Designing a minibinder against 4-hydroxy-4-methyl-2-oxoglutarate aldolase

The target was 4-hydroxy-4-methyl-2-oxoglutarate aldolase, possibly a single domain of it, and the binder was a helical miniprotein of 66 residues.

Target sequence: MVKTADLCDDYADELTLCRMELKSFGGKKQFEGPISTVKVFEDNVLVKESLKTIPEGHVLVVDGGGSKNCALVGDLLGAIAEERKIAGIIVNGCVRDTAELATQNIGVLALGSNPFKSIKKGEGERDIPVNFGDAAFVPGHYVYADEDGVVVAEQKL

Starting binder: SEDEAERLFERLIRNADDFDDEDMFYIIRRRLDEEEAERLLARIKEYLRERRARRGGHSGHRRRRR

Predicted structure:
Amino acid sequence: MVKTADLCDDYADELTLCRMELKSFGGKKQFEGPISTVKVFEDNVLVKESLKTIPEGHVLVVDGGGSKNCALVGDLLGAIAEERKIAGIIVNGCVRDTAELATQNIGVLALGSNPFKSIKKGEGERDIPVNFGDAAFVPGHYVYADEDGVVVAEQKL
Amino acid sequence: SEDEAERLFERLIRNADDFDDEDMFYIIRRRLDEEEAERLLARIKEYLRERRARRGGHSGHRRRRR
């Protein structure tokens, strides 16, 4: 993957920085891909369904509303994502099983960790634009992530 | 490996309420070949069936899913 700093040097007008402070929990520090989205609140049923159905190579952007009250992704969802060759998961919310996630060949960014699991009502919405960190994550757009940050573009650069 | 299979067994039986057979197969196939995965999945299903029978079979399970 091309470094985000180099992309910004070359394509500044085509990139928007996600200004949320996100921590890396996955085994890959650098990842990119077309965006798929899901919006939930303390309920990971649709997160699992998304990881099982979105195309290979996509990055799932999970807008959890910024809640730190539970985890939306643990190592078993990470294992599903890795097996399905999902490029990464970006979570506006928390994750758990972080020691295990770190061994998986996927990118995982989140606000932090929380050992409590989510509620399972199945509420939320998939495949809509989600907004956090002063950035819009639109299905079919493209995201780049590395140690320096997360930037989005309307297409692969 | 046999150690990987045992770790997967323990993790999956503990989390069985949140994952269906397809989910478990994806998780297992990450580490084990198809034949090993089918054997482990069958073993997990047998264990869960027996555990449910010991709990009286007619429990009104209300479960959260991951």
């Amino acid at each position: 993957m091309v470094k985000t700093a180099d992309l910004c040097d070359d394509y500044a007008d085509e990139l928007t920085l996600c200004r949320m402070e996100l921590k890396s929990f996955g085994g890959k520090k650098q990842f990119e891909g077309p965006i798929s989205t899901v919006k939930v609140f303390e309920d990971n049923v649709l997160v699992k369904e998304s990881l099982k159905t979105i195309p290979e190579g996509h990055v799932l952007v999970v807008d959890g509303g910024g809640s730190k009250n539970c985890a939306l992704v643990g190592d078993l969802l990470g294992a599903i994502a890795e097996e399905r060759k999902i490029a990464g998961i970006i979570v506006n919310g928390c994750v758990r099983d972080t020691a295990e996630l770190a061994t998986q060949n996927i990118g995982v960014l989140a606000l932090g960790s929380n050992p409590f699991k989510s509620i399972k009502k199945g509420e939320g919405e998939r495949d809509i634009p989600v907004n956090f960190g002063d950035a819009a994550f639109v299905p079919g757009h493209y995201v780049y992530a590395d140690e320096d940050g997360v930037v989005v573009a309307e297409q692969k650069l | 490996s046999e150690d990987e299979a045992e770790r997967l067994f323990e993790r999956l039986i503990r989390n069985a309420d949140d994952f269906d057979d397809e989910d478990m197969f994806y998780i297992i196939r990450r580490r084990l070949d198809e034949e090993e995965a089918e054997r482990l999945l069958a073993r997990i299903k047998e264990y869960l069936r027996e555990r449910r029978a010991r709990r009286g079979g007619h429990s009104g399970h209300r479960r959260r899913r991951r």

The site centred on the target's helical residues L76, A79 and I80. Around this nonpolar patch lay basic K48, K52, R84 and K117 and acidic D75, E82, E83 and D97. The binder met it with its first two helices and the loop between them. All structures and outcomes here were computed, and none was tested by experiment.

1. The binder bearing D to R at position 18 and Y to L at position 26 was predicted to bind about as well as the starting design, which was retained. Binder D18 had formed a salt bridge with target K117. Arginine kept the backbone hydrogen bond to K48 but lost that bridge and sat near the like charges of R96 and K120. Leucine exchanged tyrosine's contact with target E83 for K52 and I80, still touching R84. A cost at one position may have masked a benefit at the other.

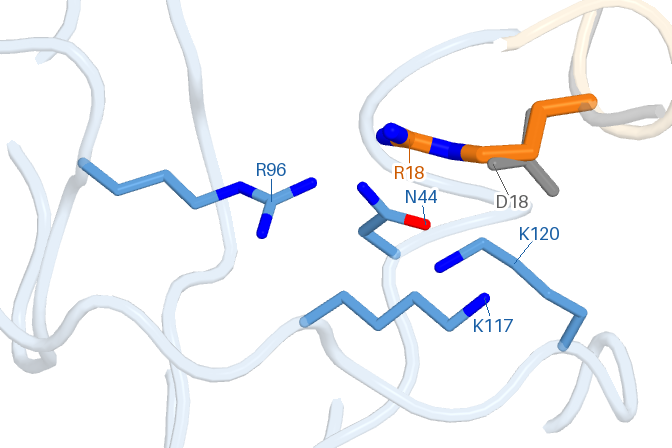
D to R at binder position 18, with the old side chain gray, the new one orange, and target N44, R96, K117 and K120 blue. These views use one predicted model apiece and draw its polar contacts as dashes; the text counts only contacts that most of the models share.

2. With R to Y at position 11 and D to E at position 23, predicted affinity decreased, and the pair was dropped. Binder R11 had paired with target D75 and D97, and binder D23 with target K48 and K52. The variant could not be placed reliably on the target, so its contacts were unknown. Removing the positive charge or lengthening the acid could each have been responsible.

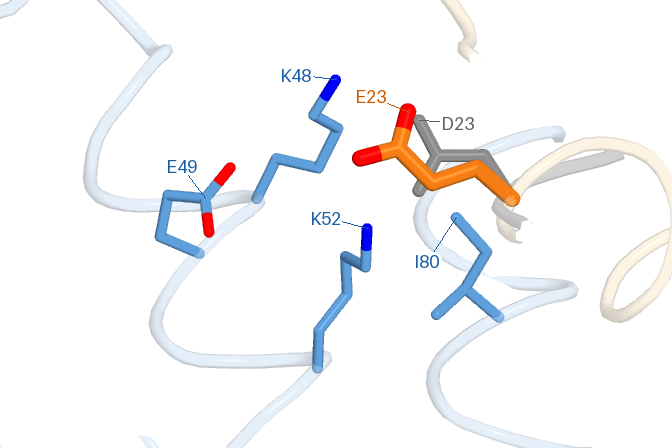
D to E at position 23, overlaid on the earlier design's pose, with target K48, E49, K52 and I80.

3. For R to F at position 65 and R to Q at position 66, modelled binding was level with the starting design, which stayed. Binder R66 had only grazed target V45 and K48, and neither new tail residue made a lasting contact.

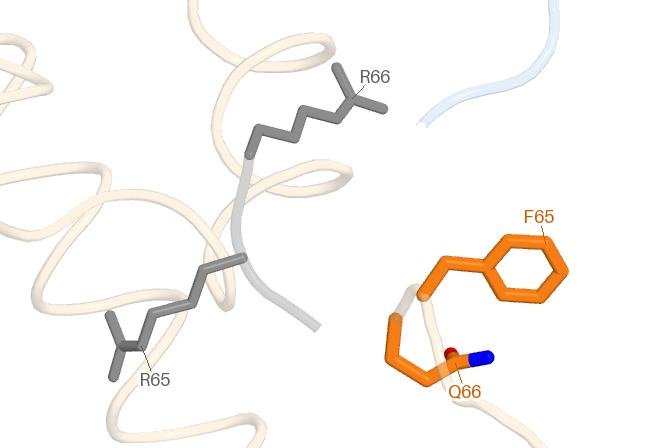
R to F at position 65 and R to Q at position 66, with the old binder overlaid on the new pose and no target residue nearby.

4. The binder carrying R to N at position 30 and E to A at position 50 was predicted to bind far better and became the best design so far. In the second helix, R30 had formed a salt bridge with target E82. The shorter asparagine hydrogen-bonded to E82 and also rested against A79. Binder R11 gained contact with target L76, while binder F19 lost I80. Position 50, in the third helix, stayed off the interface. A closer fit at position 30 was the likelier explanation, though alanine may have stabilized its helix.

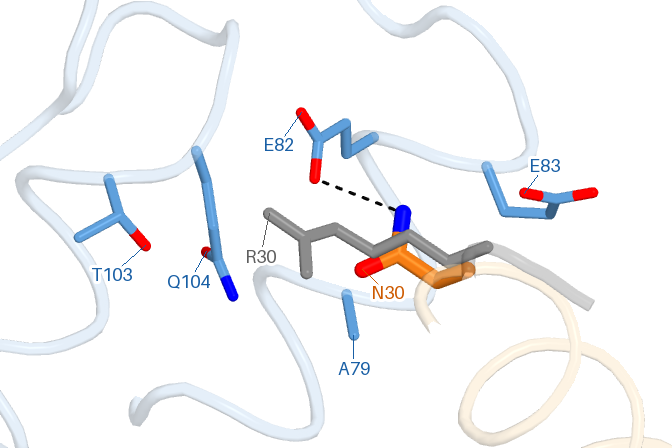
R to N at position 30, with target A79, E82, E83, T103 and Q104.

5. Predicted affinity fell with E to D at position 22 and N to D at position 30, and neither was kept. The shorter acid at 22 still paired with target K52 but no longer packed against it. Aspartate at 30 lost the contacts with A79 and E82 and lay close to the target's acidic E83, where repulsion plausibly contributed.

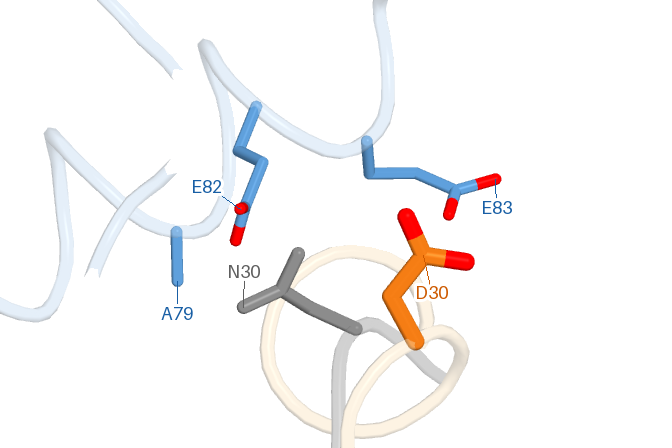
N to D at position 30, with target A79, E82 and E83.

6. For Y to L at position 26 and R to Q at position 52, the modelled result was a gain, and both were carried forward. Binder Y26 had spread across target I80, E83 and R84, whereas leucine touched only I80, and binder N30 now reached E83. Binder position 52 was outside the interface throughout. The smaller side chain may have let the helix settle closer, but leucine had brought no net gain with a different partner mutation in trial 1.

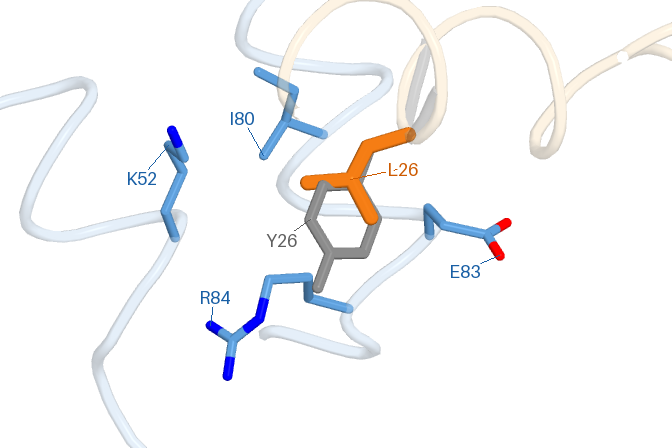
Y to L at position 26, with target K52, I80, E83 and R84.

7. The binder with R to K at position 11 and D to S at position 20 was expected to bind as well as the best design so far, which remained unchanged. Lysine preserved the salt bridges to target D75 and D97 and packed against D75 and L76, suggesting that either basic residue would serve. Serine gave up the bridge to target K52, perhaps affordably because binder E22 and D23 also paired with it.

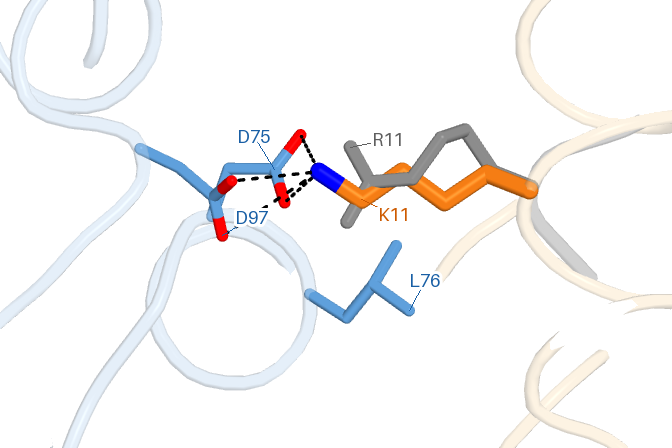
R to K at position 11, with target D75, L76 and D97.

8. Predicted affinity increased with A to K at position 5 and F to Y at position 25, making this the best design so far. Neither position, in the first and second helices respectively, held a lasting target contact before or after. Binder L26 gained contact with target R84, but the contacts did not otherwise explain the improvement.

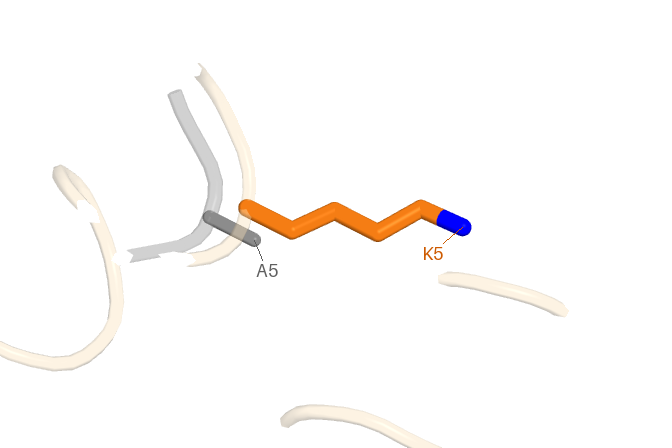
A to K at position 5, with no target residue nearby.

9. For H to L at position 61 and R to Y at position 65, computed binding showed parity with the best design so far, and neither was adopted. Both tail positions remained free of the target, so the added hydrophobic side chains found no partner there.

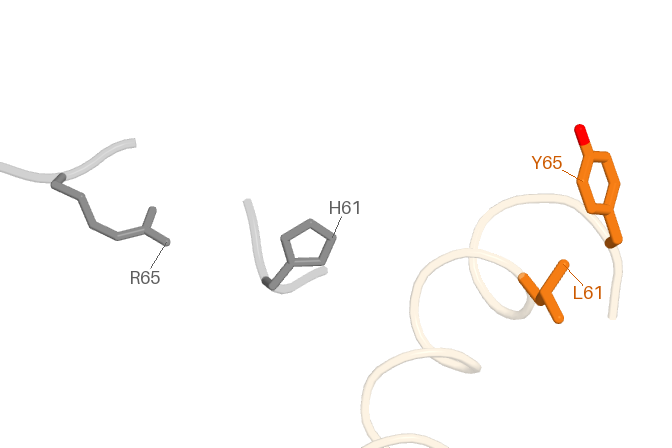
H to L at position 61 and R to Y at position 65, with the old binder overlaid on the new pose and no target residue nearby.

10. The binder bearing F to Y at position 19 and N to Q at position 30 was predicted to bind less well and was set aside. Loop residue F19 had lain against target K48, L76 and L77. Tyrosine lost L77, its hydroxyl perhaps ill suited to that nonpolar spot. Glutamine still hydrogen-bonded to E82, but lacked asparagine's packing against E83 and its hydrogen bond to that residue's backbone.

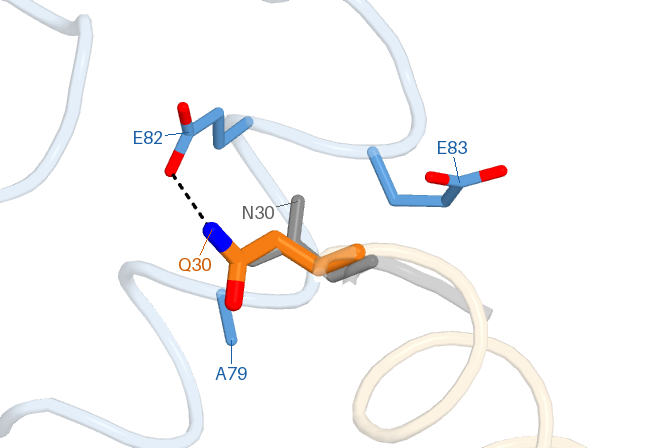
N to Q at position 30, with target A79, E82 and E83.

11. With F to W at position 19 and N to Q at position 30, predicted affinity decreased, and the pair was discarded. Tryptophan kept phenylalanine's partners, while glutamine lost the same E83 contacts as before. Binder N15 left target L76, and new polar contacts with target D75, E100 and K117 did not compensate. Glutamine was a shared suspect in trials 10 and 11, but the larger rings could also have hurt.

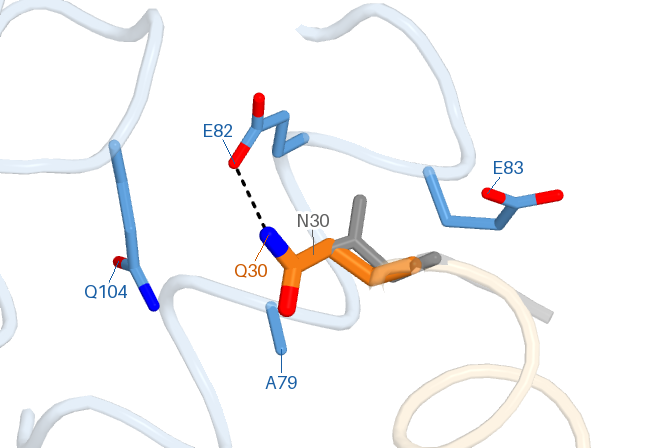
N to Q at position 30, with target A79, E82, E83 and Q104.

12. For D to Y at position 18 and N to M at position 30, the modelled result was a large loss, so neither was kept. Tyrosine hydrogen-bonded to target N44 and packed against V45 and K48, but gave up the K117 salt bridge. Methionine still touched A79 and E82 without asparagine's side-chain hydrogen bonds. The added packing apparently could not offset these changes.

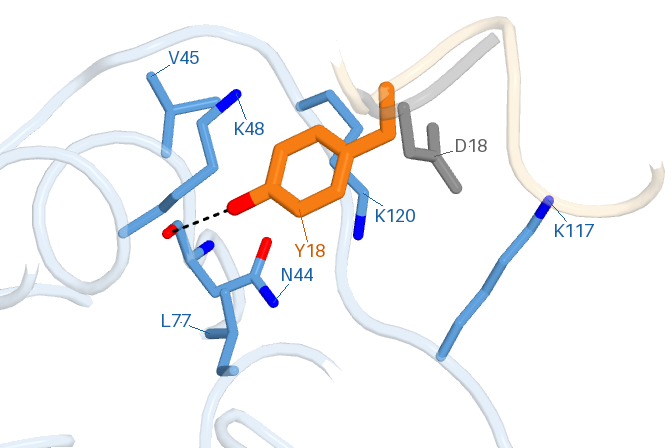
D to Y at position 18, with target N44, V45, K48, L77, K117 and K120.

13. The binder with D to L at position 18 and E to M at position 22 was predicted to bind worse than the best design so far, which stood. Leucine lay against target V45, K48 and K120, and methionine against K52, but the salt bridges to K117 and K52 were gone. Binder L26 and N30 also lost packing. This lysine-rich edge seemed to prefer acids to nonpolar side chains.

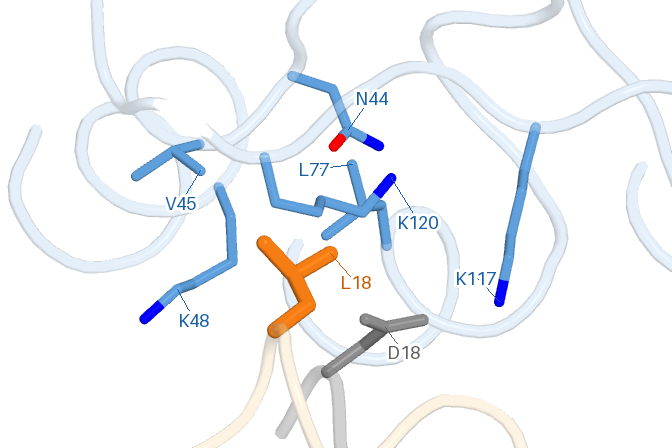
D to L at position 18, with target N44, V45, K48, L77, K117 and K120.

14. Predicted affinity dropped sharply with F to Y at position 19 and L to A at position 26, and both were rejected. Tyrosine again lost target L77. Where leucine had packed against I80 and R84, alanine merely brushed I80 and E83, and binder E22 and N30 lost packing too. Alanine was probably too small to cover I80, though tyrosine may have shared the blame.

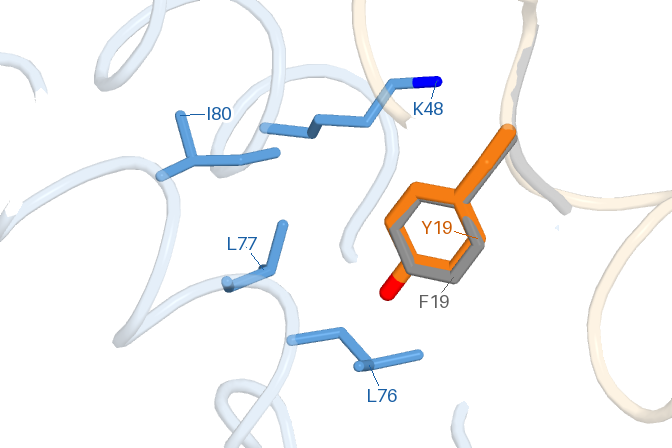
F to Y at position 19, with target K48, L76, L77 and I80.

15. For N to A at position 30 and D to S at position 33, modelled binding was about equal to the best design so far, which was retained. Alanine lost the side-chain hydrogen bonds but still packed against target A79 and E83 and kept the backbone bond to E83. Loop position 33 stayed clear of the target. Compact fit at position 30 therefore seemed to matter more than asparagine's amide.

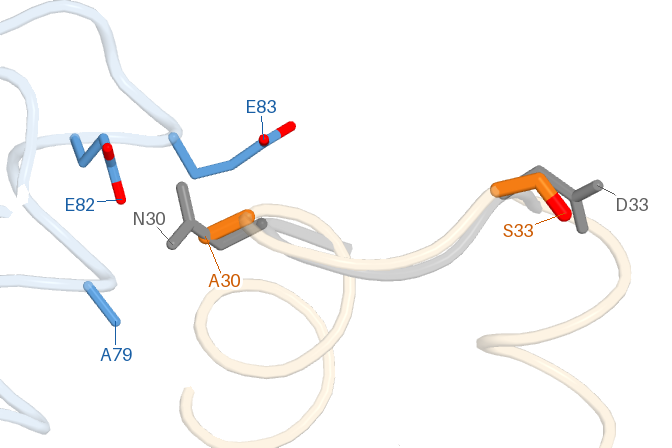
N to A at position 30 and D to S at position 33, with target A79, E82 and E83.

16. The binder bearing L to E at position 26 and N to S at position 30 was predicted to bind more weakly and was not kept. Glutamate formed a salt bridge with target K52 but abandoned I80, while binder E22 lost its packing against K52. Serine kept A79 and the backbone bond to E83, yet no longer packed against E82 or E83. Either loss of packing could have outweighed the new bridge.

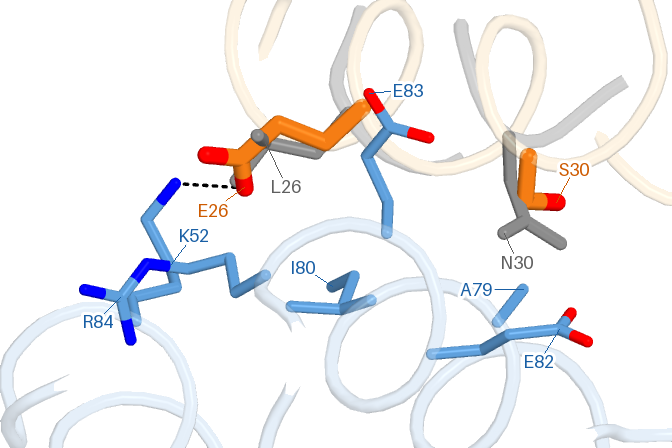
L to E at position 26 and N to S at position 30, with target K52, A79, I80, E82, E83 and R84.

The best design overall came from trial 8 and combined the mutations of trials 4, 6 and 8. It was predicted to bind far better than the start, with a confidently modelled interface.

Final binder: SEDEKERLFERLIRNADDFDDEDMYLIIRNRLDEEEAERLLARIKEYLRARQARRGGHSGHRRRRR

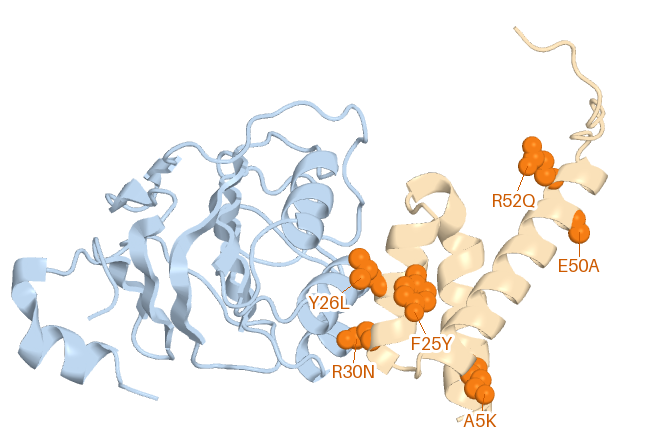
The final complex, with the target pale blue, the binder pale orange, and side chains that differ from the start as orange spheres.

The predictions favored a nonpolar centre, with binder F19 against target L76 and L77, L26 against I80 and R84, and I27 against L76, A79 and I80. Binder N15 also covered L76, though neither it nor I27 was varied. Around that centre they favored matching charges: arginine or lysine at binder position 11 for target D75, and acids at 18, 22 and 23 for target K117, K52 and K48. At position 30 they favored a compact, uncharged residue, asparagine or alanine, that packed against both A79 and E83. Binder D20 and the tail tolerated change.

Because mutations came in pairs, the warnings were tentative. The predictions argued against tyrosine at 11, tyrosine or leucine at 18, larger rings at 19, shortening or neutralizing the acid at 22, lengthening the one at 23, alanine or glutamate at 26, and a long, acidic or serine side chain at 30.